A helical minibinder for Csm2

An exposed methionine lies in the middle of the site, with a phenylalanine and a tyrosine along the same helix and charged side chains around them. The target is the CRISPR system Cms protein Csm2, from bacteria, and the binder is a 63-residue pair of helices joined by a short loop. All structures and effects described here come from computer prediction, and none has been confirmed by experiment.

Target sequence: MNNPQRDAGRRDSRNNPQQSSFDKQQIKLAPGNLPTDLFCKVAEDAAKDVAQWKEEGQCVGRDASKSTQLRKFYDEICMWNSKVQQEPERFEEVLPFILMLKAKVAYAKGRKHVNGNYFTLLNHCLTEIENNPCQETLNNLKFFMEAFTGFYKVYGPKN

Starting binder: MEETEDERAERIFDEAFEAFDKRYDKAKRKYIKSGGSEEERKKLIWLYREFQKLLKEFIEEFQ

A model of the two together, with the target as the first chain:
């Protein structure tokens, strides 16, 4: 009848509703300002936040942020980064189209193609570009999103 | 079931966004193929501005 509840008896006494604890300010993309764990723990925590991962190991918002929707944004970031890596002198020319992703993700969130946690994540990352607009910041964004995408295959809804 | 006014507006915006997305993808490819010509860049900027207008209308409709 009674199972032992040692080690698992801790209750959260904060009395707060369920809410995201992931602080997006951990994501710094400017050159010379990268957190040591940006491409590992920070990217993993971001993926859990977008997946709405719970301690029981299940994704909660299964229909809100499918990998296929998120891949569209990652692919476009990769395309612009590739262009800028090949022709760095054109960074200023393509910057408006990189920042257009802020508008695209706002539309995707409004249509519920992505959840609010992804919207705020990508919007923050693009603001990091806006504040420090150079090819290195864009390249760091691409690597962060690559790591994020890899972790999202672990924590996100299965296709 | 009858389409509500909100559902009709959503469909209209989805169609406009899809049409824009096709034009924008084509313009991006032309810009890259041209080696970044000024003519193709101006077309891309014009499309960017068109999208900004469409998005503003969408946000105001569905806040």
């Amino acid at each position: 009848m009674n199972n032992p509840q040692r080690d698992a008896g801790r209750r959260d006494s904060r009395n707060n509703p369920q809410q995201s604890s992931f602080d997006k300010q951990q994501i710094k993309l400017a050159p010379g300002n990268l957190p040591t764990d940006l491409f590992c723990k920070v990217a993993e925590d971001a993926a859990k936040d977008v997946a709405q991962w719970k301690e029981e190991g299940q994704c909660v918002g299964r229909d809100a942020s499918k990998s296929t929707q998120l891949r569209k944004f990652y692919d476009e970031i990769c395309m612009w980064n590739s262009k800028v890596q090949q022709e760095p002198e054109r960074f200023e020319e393509v910057l408006p189209f990189i920042l257009m992703l802020k508008a695209k993700v706002a539309y995707a969130k409004g249509r519920k193609h992505v959840n609010g946690n992804y919207f705020t994540l990508l919007n923050h990352c693009l603001t990091e570009i806006e504040n420090n607009p150079c090819q290195e910041t864009l390249n760091n964004l691409k690597f962060f999103m690559e790591a994020f995408t890899g972790f999202y295959k672990v924590y996100g809804p299965k296709n | 079931m009858e389409e509500t006014e909100d559902e009709r507006a959503e469909r209209i915006f989805d169609e406009a966004f899809e049409a824009f997305d096709k034009r924008y993808d084509k313009a991006k490819r032309k810009y890259i193929k041209s080696g970044g010509s000024e003519e193709e860049r101006k077309k891309l900027i014009w499309l960017y501005r068109e999208f900004q207008k469409l998005l503003k209308e969408f946000i105001e409709e569905f806040q």

That methionine is the target's Met100, flanked by Phe97 and Tyr107. The binder's first helix runs from the target's Arg111, past Lys104, to Glu76 and Glu93. Its loop hydrogen-bonds through the backbone to the target's Arg90, and its second helix returns along the nonpolar strip. Each trial is compared with the baseline, the best design up to that point.

Trial 1. Once Tyr48→His is made, the binder is predicted to grip the target about as tightly as the baseline does. In the second helix, Tyr48 rests on the target's Phe97 and Met100, while the smaller, more polar histidine keeps only Met100. The contact between this position and Phe97 seems dispensable. The baseline stays.

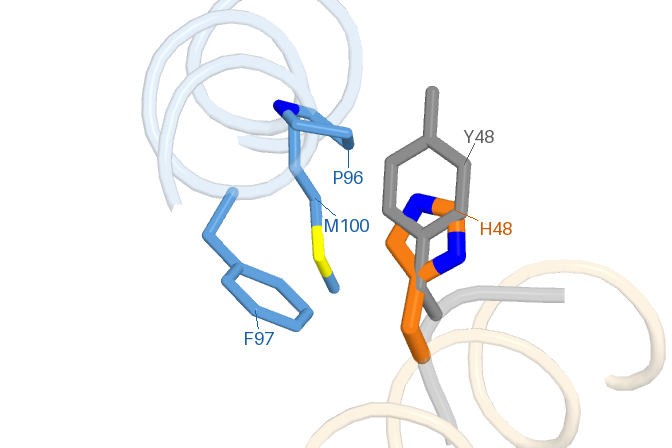
Tyr48→His beside the target's Pro96, Phe97 and Met100, with the old side chain gray, the new one orange and target residues blue. Only one of the repeated predictions is pictured each time, with dashes for its possible hydrogen bonds; some don't hold up in repeat predictions, and the text doesn't count them.

Trial 2. Engagement of the target by the Tyr31→Gln + Leu55→Trp + Phe58→Ser variant is predicted to wane. Tyr31, late in the first helix, hydrogen-bonds to the target's Glu93 and leans on Val94. In the second helix, Leu55 covers the target's Ala103, and Phe58 lies against its Tyr107 and Arg111. The variant has no reliable placement, so its contacts cannot be read. Losing two rings or adding a bulky indole could each be responsible, and none of the edits is kept.

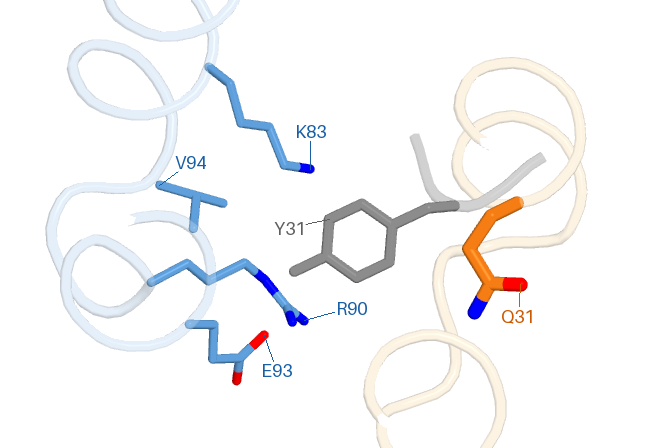
Tyr31→Gln with the target's Lys83, Arg90, Glu93 and Val94.

Trial 3. In the presence of Tyr48→Met + Phe51→Arg, predicted binding appears diminished. Phe51, a turn beyond Tyr48, nestles among the target's Met100, Ala103 and Lys104. The variant's position is uncertain, but arginine would bring positive charge to a largely nonpolar spot next to a lysine. That makes it my suspect, although the methionine cannot be cleared. Both edits are dropped.

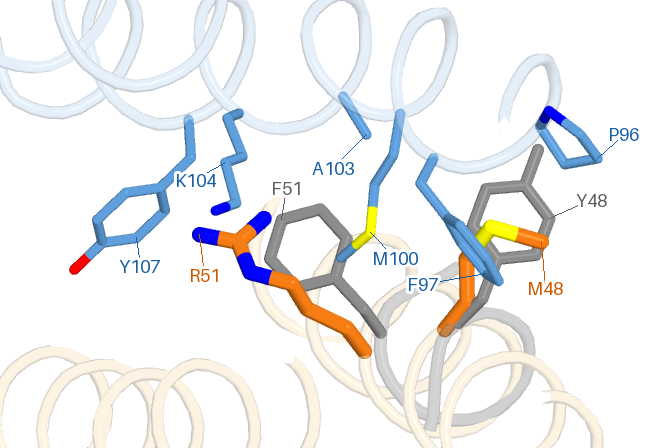
Tyr48→Met and Phe51→Arg along the target's Phe97, Met100, Ala103 and Lys104.

Trial 4. In the Ile32→Thr + Ile45→Val variant, the modelled interaction is preserved. Ile32, near the end of the first helix, sits against the target's Met79, which threonine only grazes. Position 45 in the second helix just brushes the target's Phe97 with either side chain. Elsewhere the binder's Glu10 loses its salt bridge to the target's Arg111, and its Phe20 and Leu55 slip off Met100 and Ala103, respectively. These contacts apparently matter little in this design, and the baseline stands.

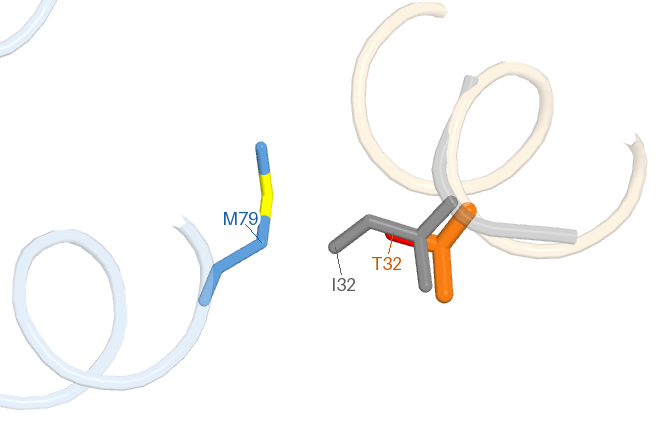
Ile32→Thr next to the target's Met79.

Trial 5. Once Asp21→Ser + Leu55→Met is made, the binder is expected to hold the target more loosely than the baseline does. Asp21, midway along the first helix, forms a salt bridge with the target's Lys104, which neutral serine cannot reproduce. Methionine puts a more flexible chain where Leu55 meets the target's Ala103. No dependable complex emerges, and this trial cannot separate the two edits. Neither is kept.

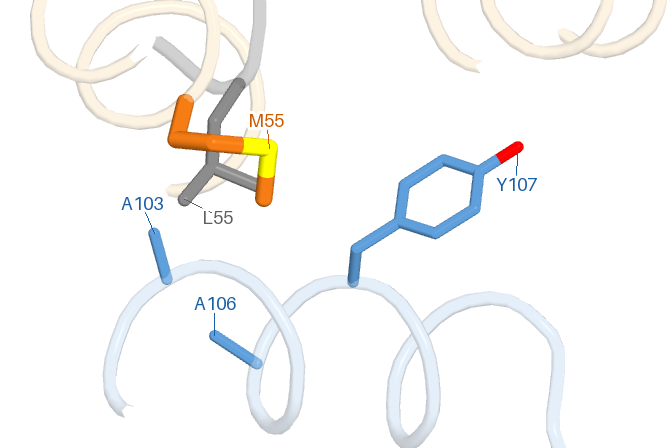
Leu55→Met near the target's Ala103, Ala106 and Tyr107.

Trial 6. Engagement by the Tyr31→Lys variant is computed to fall, and the edit is discarded. One might expect lysine to replace the tyrosine's hydrogen bond to the target's Glu93 with a salt bridge, but the binder no longer settles convincingly. Lysine lacks a flat face for the target's Val94, and its charge would lie near the target's Lys83 and Arg90. Since glutamine here also belongs to a weaker variant, I infer that the tyrosine itself matters, through its ring, its hydroxyl or both.

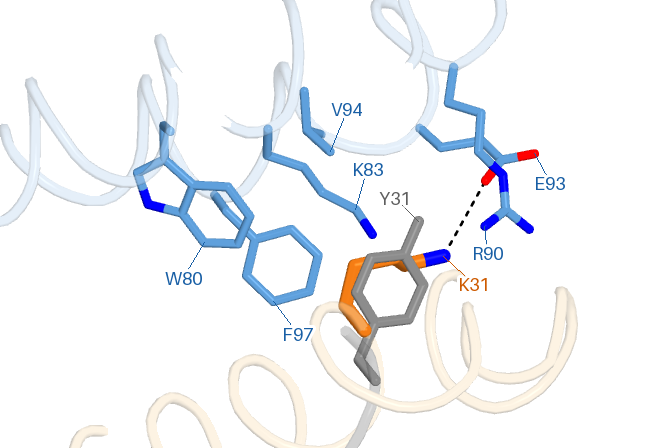
Tyr31→Lys among the target's Trp80, Lys83, Arg90, Glu93, Val94 and Phe97.

Trial 7. With Asp21→Ala, predicted binding appears reduced. Alanine suits a helix well, but it has no carboxylate for the target's Lys104, and the placement becomes doubtful. This edit stands alone, so it points to the salt bridge as a real contributor in the model, which could also account for trial 5. Asp21 stays.

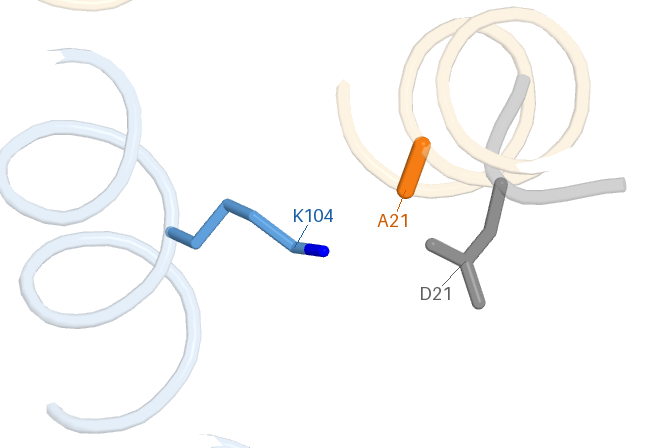
Asp21→Ala opposite the target's Lys104.

Trial 8. In the Tyr48→Leu variant, the predicted interaction holds steady. Leucine retains the target's Met100 and trades Phe97 for Pro96, while the binder's Arg41 moves against Phe97. Together with the histidine result, this suggests that position 48 accepts varied side chains that still reach Met100. The baseline keeps its tyrosine.

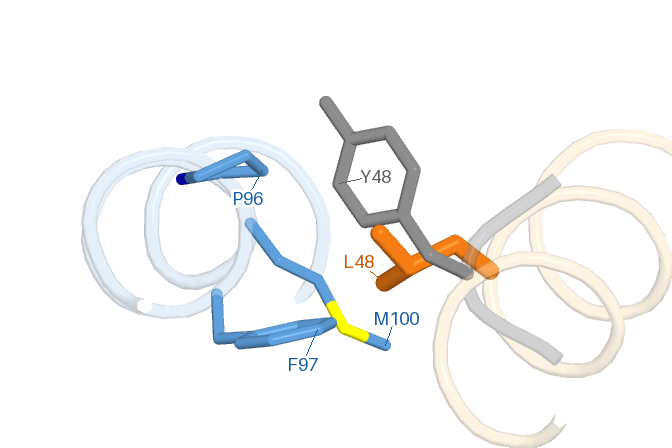
Tyr48→Leu with the target's Pro96, Phe97 and Met100.

Trial 9. Once Phe13→Met + Phe51→Asn is made, the modelled grip is looser than the baseline's. Phe13, in the first helix, hardly reaches the target's Tyr107, whereas Phe51 is well engaged with its Met100, Ala103 and Lys104. The new contacts are unresolved. A short amide would probably leave that patch poorly covered, though losing Phe13 might also disturb the binder's own packing. Neither edit goes forward.

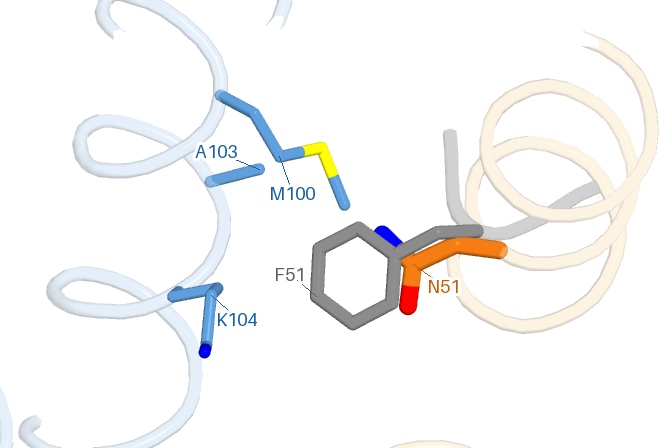
Phe51→Asn facing the target's Met100, Ala103 and Lys104.

Trial 10. Engagement by the Phe17→Ile + Phe51→Tyr + Phe58→Tyr variant is predicted to intensify greatly. In the first helix, Ile17 meets the target's Tyr107 as the phenylalanine did. Tyr51 keeps the target's Met100 and Lys104 but leaves Ala103, and Tyr58 retains Tyr107 and Arg111. The binder's Tyr48 gains the target's Pro96 and its Leu55 gains Lys104, while its Phe20 loses Met100. Tyrosine preserves the ring and adds a polar tip, which plausibly suits a nonpolar strip edged with basic residues. Still, these modest shifts do not explain so large a gain, and no single edit can be credited. All three enter the baseline.

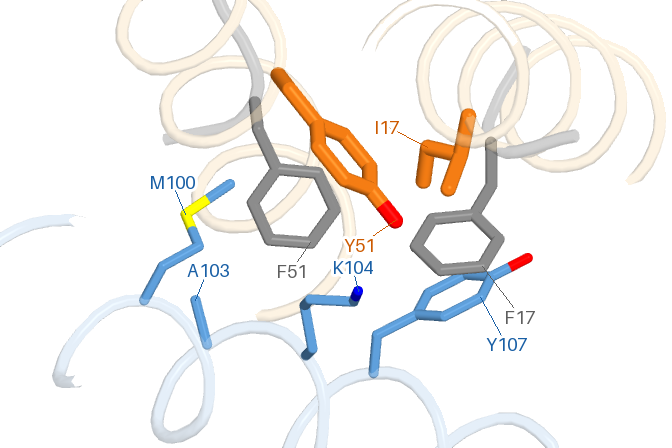
Phe51→Tyr and Phe17→Ile with the target's Met100, Ala103, Lys104 and Tyr107.

Trial 11. In the presence of Ile45→Tyr, computed binding appears enhanced. In the current baseline, Ile45 already rests on the target's Phe97, and tyrosine keeps the same partner. A broad ring presumably covers that exposed phenylalanine better than a branched chain does, consistent with valine bringing no gain in trial 4. The edit is carried forward.

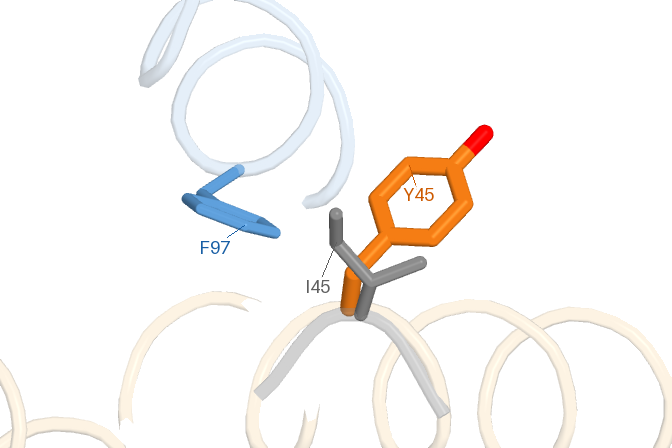
Ile45→Tyr against the target's Phe97.

Trial 12. In the Leu44→Phe + Tyr51→Trp variant, the predicted interaction is severely weakened. Both positions lie on the second helix, with Leu44 against the target's Phe97 and Tyr51 against its Met100 and Lys104. Both side chains grow, and no trustworthy arrangement is found. Crowding is a reasonable guess, though it could arise at either position. The baseline is unchanged.

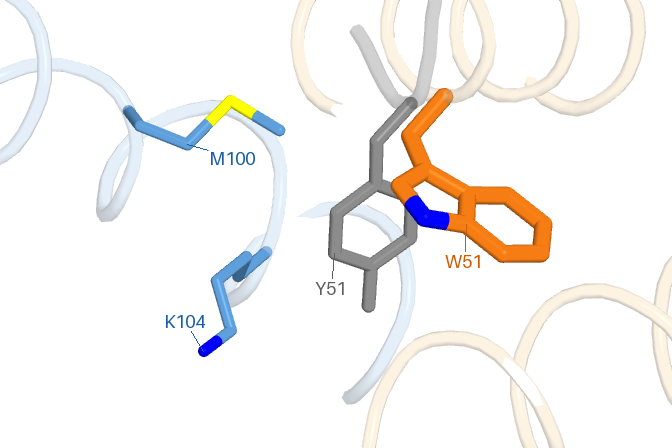
Tyr51→Trp beside the target's Met100 and Lys104.

Trial 13. Once Tyr24→Met + Ile32→Val + Gln52→Met is made, the binder is expected to grip far more loosely than the baseline does. In the first helix, Tyr24 covers the target's Met100, and Ile32 now touches its Met79 and Lys83. Gln52, in the second helix, only skims Met100. The variant cannot be placed with confidence. Because an earlier design tolerates threonine at position 32, I suspect the lost Tyr24 ring, but nothing isolates it. All three edits are set aside.

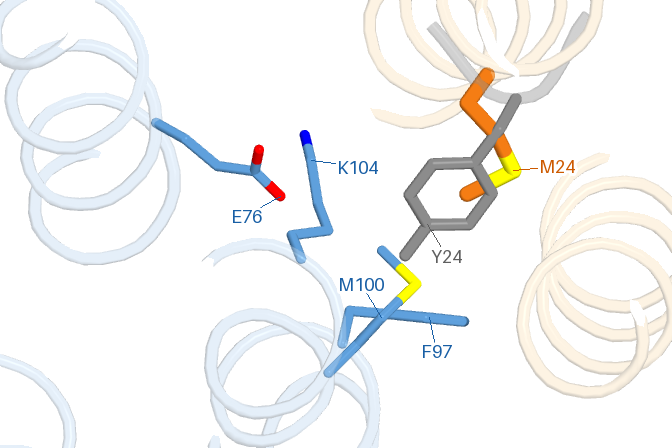
Tyr24→Met with the target's Glu76, Phe97, Met100 and Lys104.

Trial 14. Engagement by the Arg41→Phe + Gln52→Asn variant is modelled to increase. Early in the second helix, Arg41 lies against the target's Glu93 without a salt bridge, and phenylalanine keeps that contact while adding Phe97. Asn52, though shorter than glutamine, sits more firmly on the target's Met100. The binder's Leu55 also gains Met100, and its Ile59 reaches the target's Ala103. The second helix seems to seat more fully on the nonpolar strip, for which either edit may be responsible. Both join the baseline.

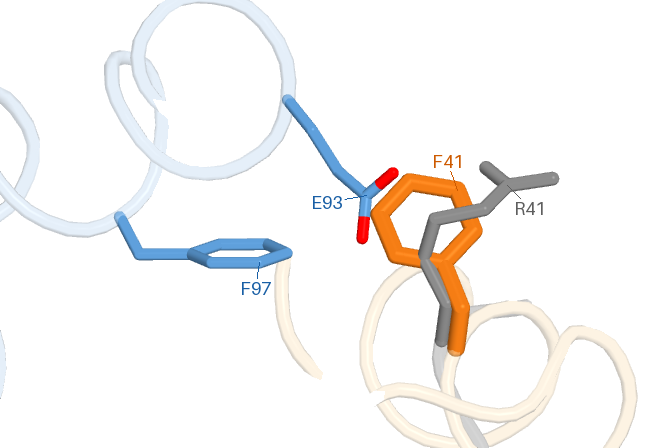
Arg41→Phe near the target's Glu93 and Phe97.

Trial 15. With Glu10→Leu, predicted binding appears unaffected. Glu10, early in the first helix, has by now only a glancing contact with the target's Arg111, and leucine makes no lasting contact. The binder's Asp14 supplies a salt bridge to that arginine in the baseline, which probably makes Glu10 redundant. The edit is not adopted.

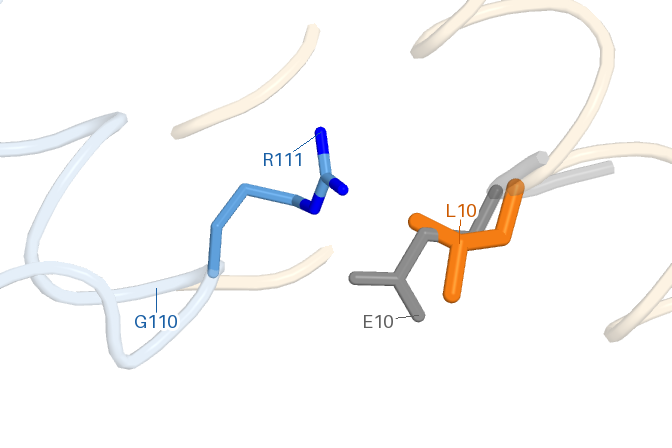
Glu10→Leu near the target's Gly110 and Arg111.

Trial 16. In the Asp6→Glu variant, the computed interaction is maintained. Near the start of the first helix, neither side chain steadily touches the target, so a longer acid has little to alter. The baseline remains.

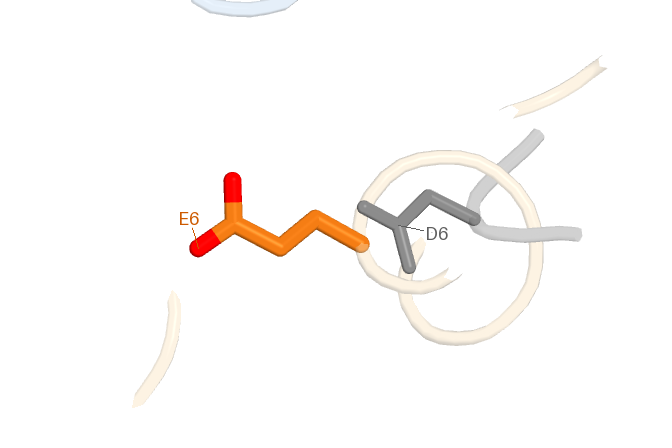
Asp6→Glu, with no target residue close enough to draw.

The best design is the one from trial 14, carrying Phe17→Ile + Arg41→Phe + Ile45→Tyr + Phe51→Tyr + Gln52→Asn + Phe58→Tyr. It is predicted to bind far better than the starting design, with a confidently modelled interface.

Final binder: MEETEDERAERIFDEAIEAFDKRYDKAKRKYIKSGGSEEEFKKLYWLYREYNKLLKEYIEEFQ

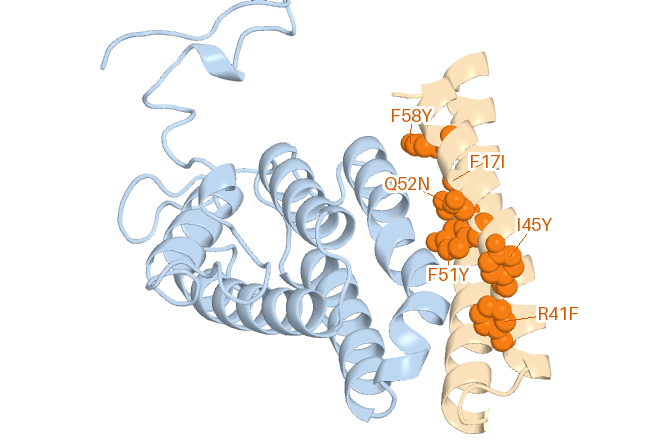
The whole final complex, with the target pale blue, the binder pale orange and side chains that differ from the start as orange spheres.

For this target, the predictions favor broad coverage of the nonpolar strip, held by specific polar contacts. The binder's Phe41, Leu44, Tyr45 and Tyr48 surround the target's Phe97, with a ring at 45 giving a gain on its own. The binder's Tyr24, Tyr51, Asn52 and Leu55 close around the target's Met100, and its Ile17, Leu55 and Tyr58 meet the target's Tyr107.

The clearest requirements are an acid at binder position 21 for the target's Lys104 and tyrosine at 31 for its Glu93 and Val94. The binder's Asp14, paired with the target's Tyr107 and Arg111, and its loop glycines at Arg90 persist in the final model but are untested. Binder positions 6, 10 and 48 tolerate the single edits tried there.

The predictions argue against neutralizing Asp21 or putting lysine at 31. More tentatively, since the evidence comes from combined edits, they favor phenylalanine or tyrosine at 51 over a charged, small polar or bulkier side chain, and they discourage enlarging Leu44 or removing the ring at 24.